# Reading a nanobody interface with ClpS

The target is the ATP-dependent Clp protease adaptor protein ClpS from Bacteroidota.

Target sequence: MNTPHIHIYAAVKPEEEHDVDVLTDVQQPWSLIVWNDEVNTFDWVIETLVDVCGHSEEQAEQCALMIHFKGKYAVKNGDYDTLKPMCDAITERGIGATVETVADK

Starting nanobody, numbered sequentially rather than by an antibody scheme: QVQLQESGGGLVQPGGSLRLSCAASGFTLSDDIMNWVRQAPGEGREWVSSITGKKGHIYYADSVKGRFTIARDNVKNTLYLLMDSLKSDDTAVYYCARTDPSGRMNDDGSTSWGQGTQVTVSS

Modelled complex:
Amino acid sequence: MNTPHIHIYAAVKPEEEHDVDVLTDVQQPWSLIVWNDEVNTFDWVIETLVDVCGHSEEQAEQCALMIHFKGKYAVKNGDYDTLKPMCDAITERGIGATVETVADK
Amino acid sequence: QVQLQESGGGLVQPGGSLRLSCAASGFTLSDDIMNWVRQAPGEGREWVSSITGKKGHIYYADSVKGRFTIARDNVKNTLYLLMDSLKSDDTAVYYCARTDPSGRMNDDGSTSWGQGTQVTVSS
């Protein structure tokens, strides 16, 4: 197969043996995605983003508007280990959220 | 009864300007989130701008920043969209929308819509 050598690079098979620099510094960025739903209010979503993500009221308002009009929105980017606890806290509050890669950026 | 009536649309040349108005009744405009949303033929709705709460925080879509200005007149209970440097891509029906921030995040009565006003930008 004449792929652009992705097989050789990615399939060197050291993914479980990644260098610390690769795992720490060049991990694909992650996004915390919050999803629109029929249950939660704007005020509750705004309060949650302020409390959980540390957003200002203005940032949280903008995020809530985007979630409403677009159906979902990436409210924060960062490391998986940073975003996953936030995602869990959001979902514990009854709001749909996922942590997703942004590899295709 | 919440009512929203848009006006001010029309035909304009590229680079031109328009001012849209949205006369609101049945609620206090500054208590809610007020939005402009547009829809081009055959496309989904595109959020344009919002002004929120009594503090009047203002947000714009990237596609209109620097060209459009949202404003409100709380005495007349009227929302405005001042559109400058219009392009053919701005051709759409423009809707005024009121969103109750204590309401649910979907369209199930948390957002009320006007009838829309047509903006056409062509040479």
């Amino acid at each position: 197969m004449n792929t652009p050598h992705i097989h050789i690079y990615a399939a060197v098979k050291p993914e479980e043996e990644h260098d610390v620099d690769v795992l720490t510094d060049v991990q694909q960025p992650w996004s915390l995605i919050v999803w629109n739903d029929e249950v939660n209010t704007f005020d509750w979503v705004i309060e949650t983003l302020v409390d959980v993500c540390g957003h200002s009221e203005e940032q949280a308002e903008q995020c809530a508007l985007m979630i409403h009009f677009k159906g979902k929105y990436a409210v924060k980017n960062g490391d998986y280990d940073t975003l996953k606890p936030m995602c869990d806290a959001i979902t514990e509050r009854g709001i749909g959220a996922t942590v997703e890669t942004v590899a295709d950026k | 009864q919440v009512q929203l009536q848009e006006s001010g649309g029309g035909l304009v040349q590229p680079g031109g300007s328009l001012r849209l108005s949205c006369a609101a009744s049945g609620f206090t405009l500054s208590d809610d989130i007020m939005n402009w949303v547009r829809q081009a033929p055959g496309e989904g709705r595109e959020w344009v701008s919002s002004i929120t709460g009594k503090k009047g925080h203002i947000y714009y879509a990237d596609s209109v920043k620097g060209r459009f200005t949202i404003a409100r007149d709380n005495v007349k209970n009227t929302l405005y969209l001042l559109m400058d440097s219009l392009k053919s891509d701005d051709t759409a029906v423009y809707y005024c929308a009121r969103t109750d921030p204590s309401g649910r995040m979907n369209d199930d009565g948390s957002t009320s819509w006007g009838q829309g006003t047509q903006v056409t930008v062509s040479s």

All structures here, and all judgments of whether a mutation strengthens, weakens or preserves binding, are computed rather than measured.

## The CDR3 loop and its CDR2 neighbours

The first mutant carries M105I. In the starting nanobody, Met105 of CDR3 lies against target Thr41, Phe42, Val45, Ala64, Ile67 and His68, while its backbone hydrogen-bonds to Asn36, Asn40 and His68. The M105I variant is predicted to bind on par with the starting design, which remains the current lead. Isoleucine keeps most of the nonpolar contacts and the bonds to Asn40 and His68, so it seems an adequate substitute here. Elsewhere, binder Lys55 gains a salt bridge to target Glu57.

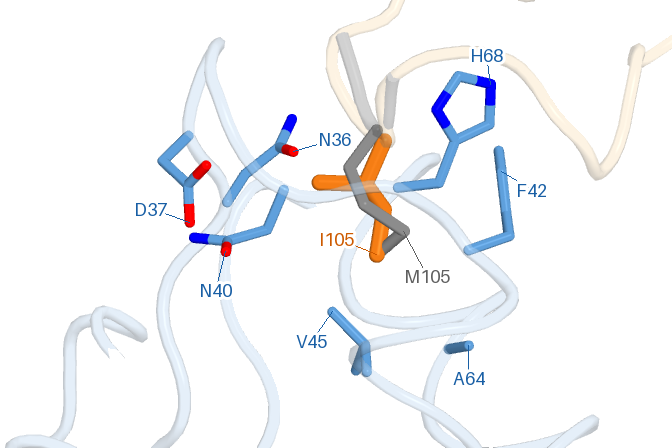
M105I, with the old side chain in gray, the new one in orange, and target residues including Asn40, Phe42 and His68 in blue. These views use one predicted model apiece and draw its polar contacts as dashes; the discussion ignores those that don't recur across predictions.

D108E lengthens an acidic CDR3 residue that has no stable contact with ClpS. Put simply, the binder is predicted to stick just as before. Glu108 keeps the charge and likewise finds no partner, which probably explains the tie. The bridge from binder Lys55 to target Glu57 appears again.

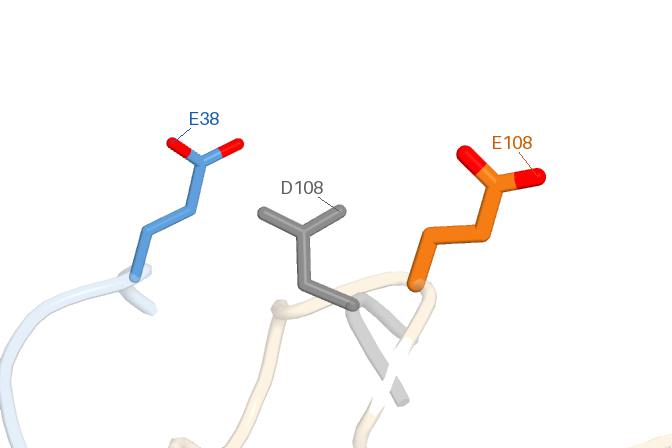
D108E, shown with target Glu38.

The next mutant combines Y59R and R104I. Binder Tyr59, in CDR2, rests on Glu61, Gln62 and Leu65 of a target helix and hydrogen-bonds to Glu61 and the Glu58 backbone. Binder Arg104, in CDR3, touches target Glu38 and Val39 and bonds to the Val39 backbone. Following these mutations, ClpS is expected to be bound worse than by the current lead. No reliable pose emerges, so the new contacts are unknown, and either mutation could be responsible.

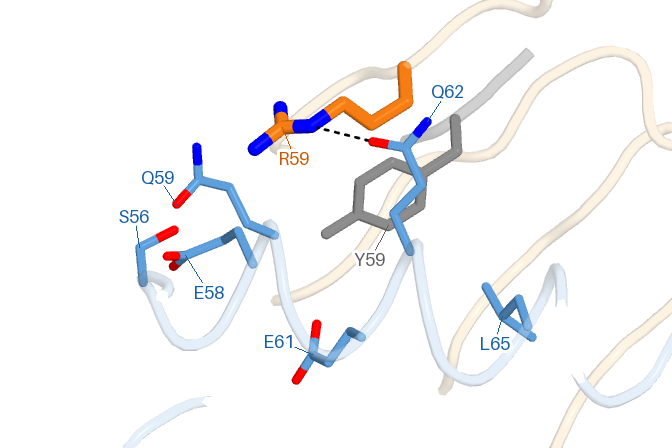
Y59R near target Glu58, Glu61, Gln62 and Leu65.

H57N is paired with D100I. Binder His57, in CDR2, hydrogen-bonds to target Glu58 and Glu61, while Asp100 in CDR3 only grazes target Phe42. Introduced into the current lead, the pair produces no net change in predicted binding. Asn57 scarcely reaches the two glutamates, and Ile100 remains at the fringe of Phe42. The histidine's bonds may be dispensable, or the two mutations may offset each other.

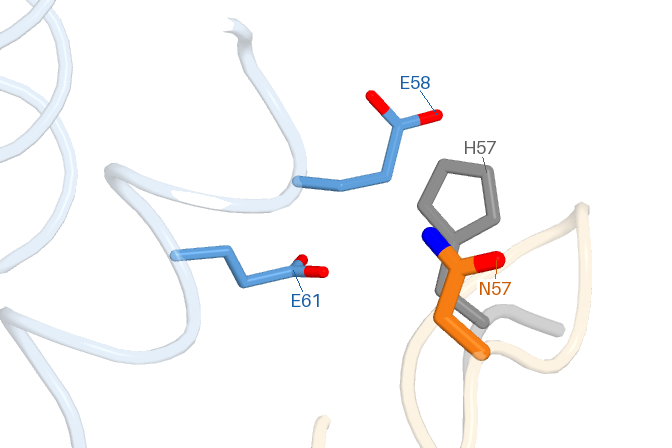
H57N beside target Glu58 and Glu61.

## Around target Phe42 and Phe69

T99I and G103A both change CDR3. Binder Thr99 leans on target Phe42, and binder Gly103 shares a backbone hydrogen bond with the same residue. This variant is modelled as a stronger binder and becomes the current lead, with both mutations carried forward.

Ile99 now reaches target His68 and Phe69 as well as Phe42. A larger, wholly nonpolar side chain plausibly suits this cluster of rings better than threonine does. Ala103 loses the backbone bond, which makes Ile99 the likelier contributor, though neither mutation is tested alone. The binder's Lys55 bridge also forms, while its Ile33 loses target Leu65 and its Met105 loses target Val45 and Ala64.

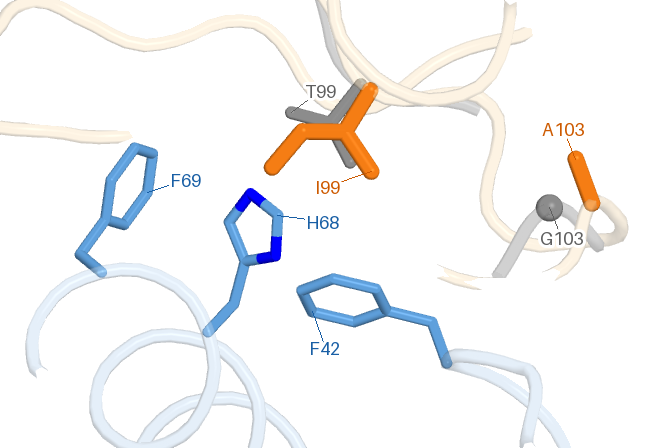
T99I and G103A with target Phe42, His68 and Phe69.

P101M replaces a CDR3 proline whose backbone hydrogen-bonds to the backbone of target Phe42 and Asp43. The variant is predicted to bind more weakly than the current lead. Met101 keeps both bonds, and the contacts just lost by binder Ile33 and Met105 return, so contacts do not explain the loss. Proline's ring restricts the backbone, and it may hold the loop in a shape ready for binding.

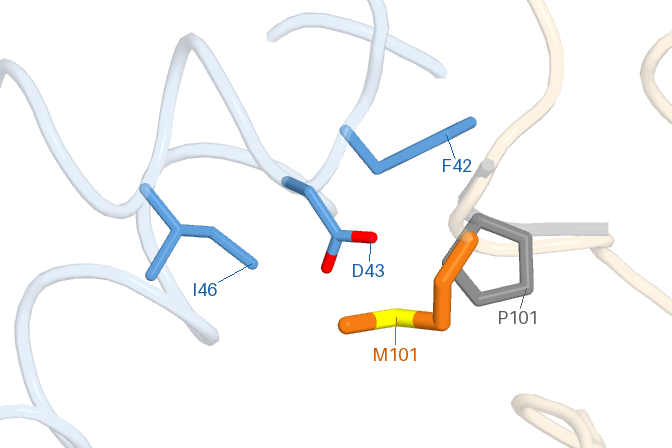
P101M near target Phe42, Asp43 and Ile46.

N35V comes with I99D. Binder Asn35, in CDR1, touches target Phe69, and binder Ile99 sits among Phe42, His68 and Phe69. Put simply, the pair is predicted to make the nanobody stick far less tightly. The complex cannot be modelled with confidence. Burying aspartate among aromatic rings would strip water from a charge, a likely penalty, although N35V may share the blame.

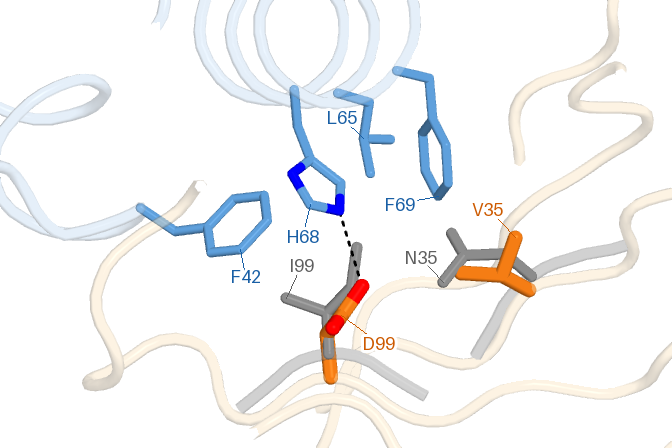
I99D and N35V with target Phe42, Leu65, His68 and Phe69.

## The glutamate-rich helix and the target loop

Y59K changes only the binder tyrosine, which in the current lead covers target Glu58, Glu61, Gln62 and Leu65 and hydrogen-bonds to Glu61. Following Y59K, the target is expected to be bound far worse. There is no trustworthy pose to inspect. Lysine might look attractive beside two glutamates, but a flexible positive chain apparently cannot replace the broad ring and its hydroxyl, in keeping with the earlier mutant containing Y59R.

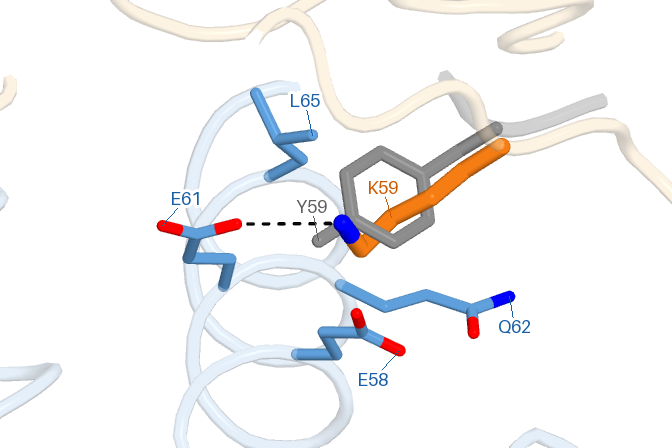
Y59K with target Glu58, Glu61, Gln62 and Leu65.

K55R and I99H alter the CDR2 lysine that bridges to target Glu57 and the CDR3 isoleucine that touches target Phe42, His68 and Phe69. Introduced into the current lead, they produce a computed loss in binding. Arg55 holds no lasting contact, and His99 keeps Phe42 and His68 but loses Phe69. Either loss could matter, and new packing by binder Ile33 and Met105 does not appear to compensate.

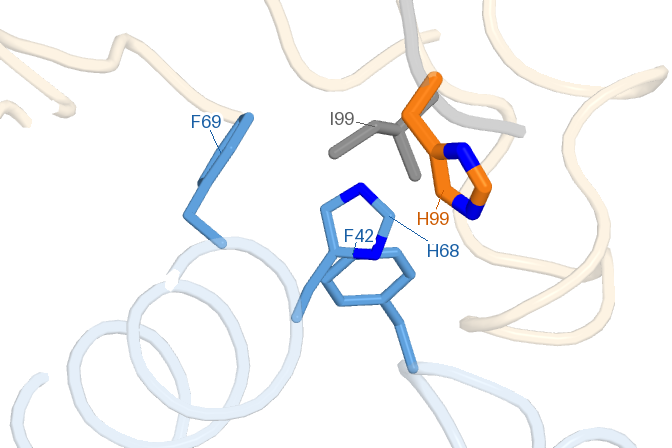
I99H among target Phe42, His68 and Phe69.

L29V accompanies N106K. Binder Leu29, in CDR1, has no persistent target contact, while Asn106 in CDR3 rests against Glu38 in a target loop. The variant is predicted to be about the same as the current lead in binding. Val29 stays out of contact, while Lys106 touches target Asp37 and Glu38 and gains a backbone bond to Asp37. It forms no salt bridge with either, which may be why the added charge brings no evident benefit.

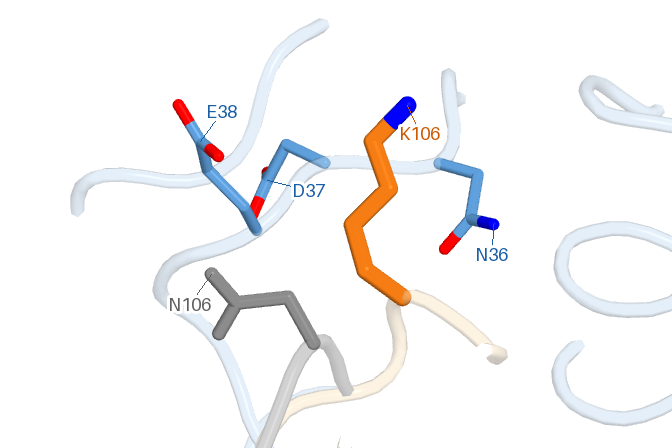
N106K near target Asn36, Asp37 and Glu38, with the old binder laid onto the new pose.

S50G and S102N replace two binder serines. Ser50, in CDR2, contacts target Leu65, and Ser102, in CDR3, brushes target Thr41 and Asp43. This variant is expected to show weaker binding than the current lead. Gly50 loses Leu65, while Asn102 remains as peripheral as serine was. Lost packing or added flexibility at position 50 is a reasonable suspect, though the pairing leaves this unproven.

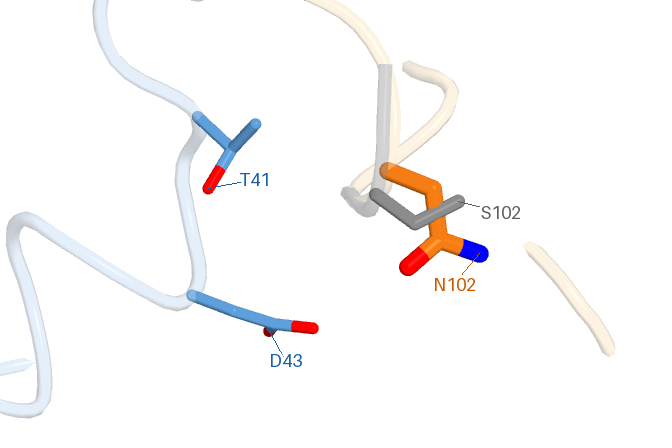
S102N beside target Thr41 and Asp43.

P101S is combined with M105L. Binder Pro101 makes its backbone bonds to target Phe42 and Asp43, and binder Met105 at this stage touches Phe42 and bonds to the Asn40 backbone. In short, the mutant is modelled as sticking less tightly. Ser101 loses both bonds, although Leu105 adds packing against target Thr41, Val45 and Ile67 and neighbouring binder residues gain backbone bonds. As with P101M, losing the proline may cost more than new contacts repay.

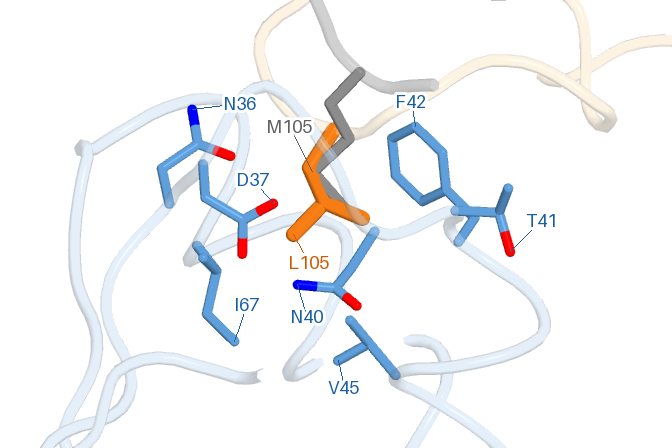
M105L with target residues including Thr41, Phe42, Val45 and Ile67.

## Beside target Leu65 and Phe42

S50M puts a long nonpolar side chain in place of the binder serine that touches target Leu65. Following S50M, ClpS is expected to be bound far worse than by the current lead. The model finds no dependable binding arrangement. Methionine is chemically suited to a leucine neighbour, so the likelier problem is a lack of room.

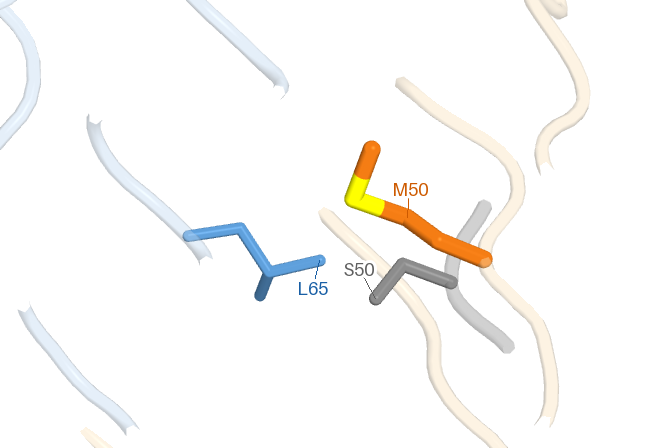
S50M next to target Leu65.

P101L returns to the CDR3 proline and its backbone bonds with target Phe42 and Asp43. Introduced into the current lead, it produces a predicted loss in binding. Leu101 preserves the bonds and even adds packing against Phe42, so contacts again fail to account for the result. Every mutant lacking this proline fares worse, which supports a role in shaping the loop.

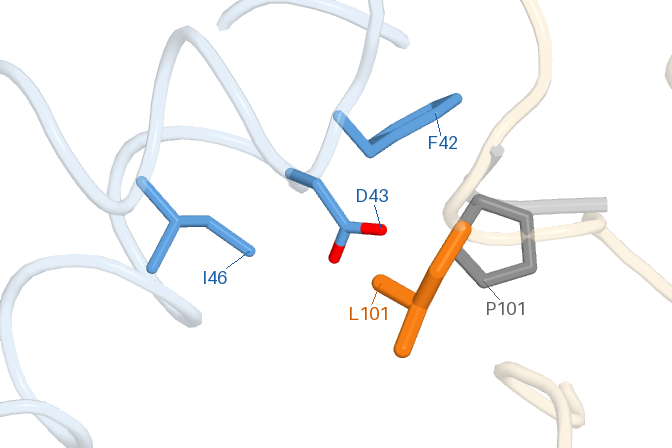
P101L near target Phe42, Asp43 and Ile46.

T52I changes a CDR2 threonine that lies against target Glu61. The T52I variant is computed to be a stronger binder and becomes the current lead. Ile52 retains Glu61 and extends to target Leu65. Isoleucine is branched close to the backbone, like threonine, but offers more nonpolar surface, and it probably covers the leucine without disturbing CDR2. Here the gain can be assigned to a single mutation.

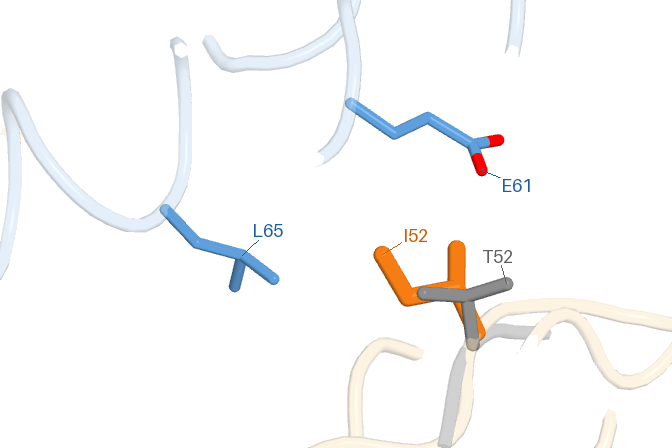
T52I with target Glu61 and Leu65.

Y59W is paired with S102G. Binder Tyr59 hydrogen-bonds to target Glu61 and the Glu58 backbone and lies across Glu61, Gln62 and Leu65; binder Ser102 skims target Thr41 and Asp43. The variant is expected to bind far more weakly than the current lead. Trp59 touches only Glu58 and Gln62 and makes neither hydrogen bond, while Gly102 stays marginal. Glycine could loosen CDR3, but the lost contacts suggest that an aromatic ring alone is not enough at position 59.

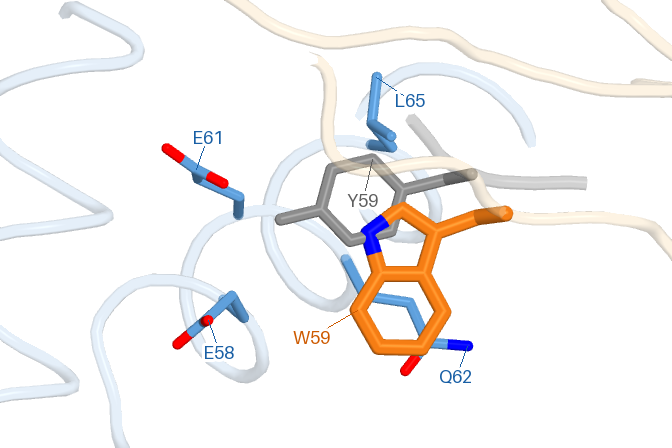
Y59W with target Glu58, Glu61, Gln62 and Leu65.

## The acidic edges of the site

D107A removes a negative charge from a CDR3 position with no stable target contact. Put simply, D107A is predicted to make the binder stick more tightly, and it joins the current lead. Ala107 has no lasting contact either, but binder Asn106 gains a backbone hydrogen bond to target Glu38. The effect seems indirect: removing the carboxylate may ease repulsion from target Asp37 and Glu38, or let the loop settle differently.

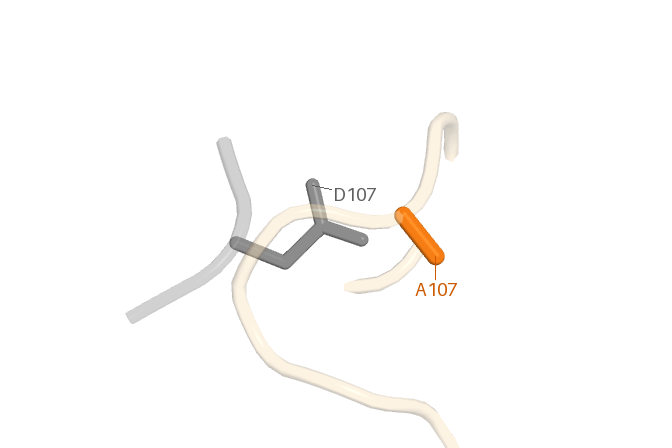
D107A, with the old binder laid onto the new pose and no target residue close enough to draw.

D32S comes with N106D. Binder Asp32, in CDR1, has no regular partner on ClpS, while binder Asn106 touches target Glu38 and bonds to its backbone. Following these mutations, the target is expected to be bound better, and both pass into the current lead. Ser32 remains out of contact and Asp106 does what asparagine did, so the contacts offer no explanation and neither mutation can claim the credit. With an aspartate now beside Glu38, simple charge matching looks like a poor guide to this loop.

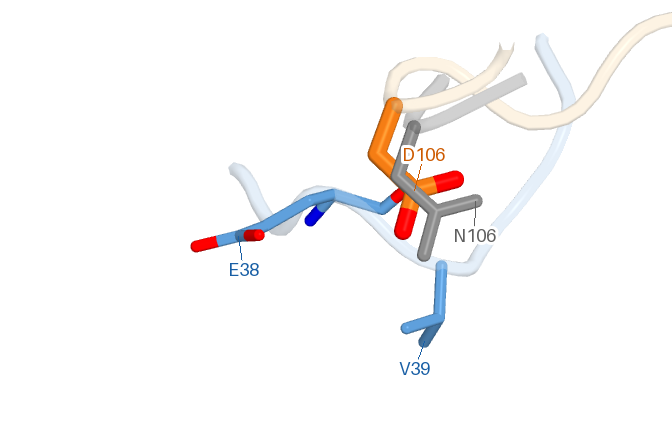
N106D beside target Glu38 and Val39.

H57R is combined with M105I. Binder His57 touches target Glu57 and Glu58 and hydrogen-bonds to Glu58 and Glu61. Binder Met105 now contacts target Glu38 and Phe42, with backbone bonds to Glu38 and Asn40. This variant is predicted to be a far weaker binder than the current lead.

Arg57 forms salt bridges with target Glu57 and Glu61 but loses the bond to Glu58, and Ile105 keeps its backbone bonds but loses Phe42. M105I alone was neutral in the starting design, which casts suspicion on arginine, whose bridges may not repay the cost of ordering and dehydrating it. However, isoleucine kept Phe42 in that earlier setting, so either mutation could matter here.

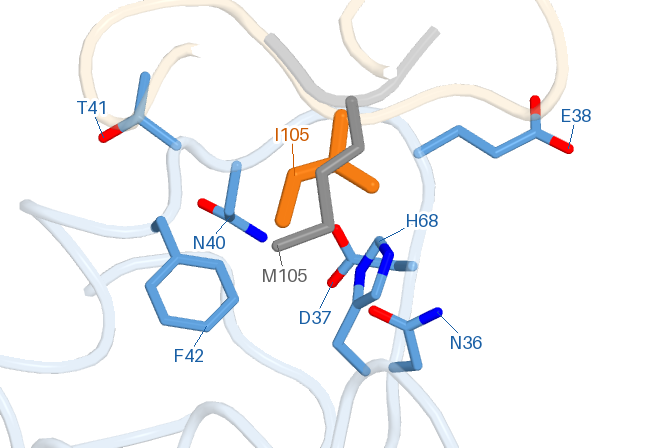
M105I with target residues including Glu38, Asn40 and Phe42.

## The interface as a whole

The best design overall carries D32S, T52I, T99I, G103A, N106D and D107A. It is predicted to bind far better than the starting nanobody, and its interface is modelled with confidence.

Final sequence: QVQLQESGGGLVQPGGSLRLSCAASGFTLSDSIMNWVRQAPGEGREWVSSIIGKKGHIYYADSVKGRFTIARDNVKNTLYLLMDSLKSDDTAVYYCARIDPSARMDADGSTSWGQGTQVTVSS

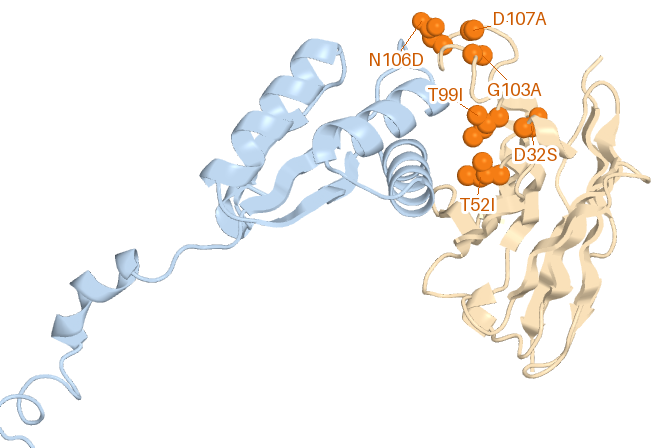
The final complex, with ClpS in pale blue, the nanobody in pale orange, and side chains that differ from the start as orange spheres.

The predictions favor a binder that covers the target's Phe42, Leu65 and Phe69 with closely fitting side chains. That means isoleucine at binder position 52 and probably at 99, supported by binder Ile33 on Phe42 and binder Asn35, Val37 and Trp47 on Phe69. Along the glutamate-rich helix, they favor tyrosine at binder position 59 for both packing and hydrogen bonding, and a small serine at 50. Binder Lys55 and His57 supply further polar contacts, though the need for histidine is less certain.

In CDR3, the predictions favor proline at 101, a nonpolar residue such as methionine at 105, and backbone pairing with target Glu38, Asn40, Phe42 and Asp43. They prefer alanine to aspartate at binder position 107, and support Ser32 and Asp106 only as a pair. They argue against replacing the binder's Tyr59 or Pro101, adding bulk at 50 and, less directly, placing a charged or polar residue at 99. They also give no support to adding positive charge merely because the target surface is acidic.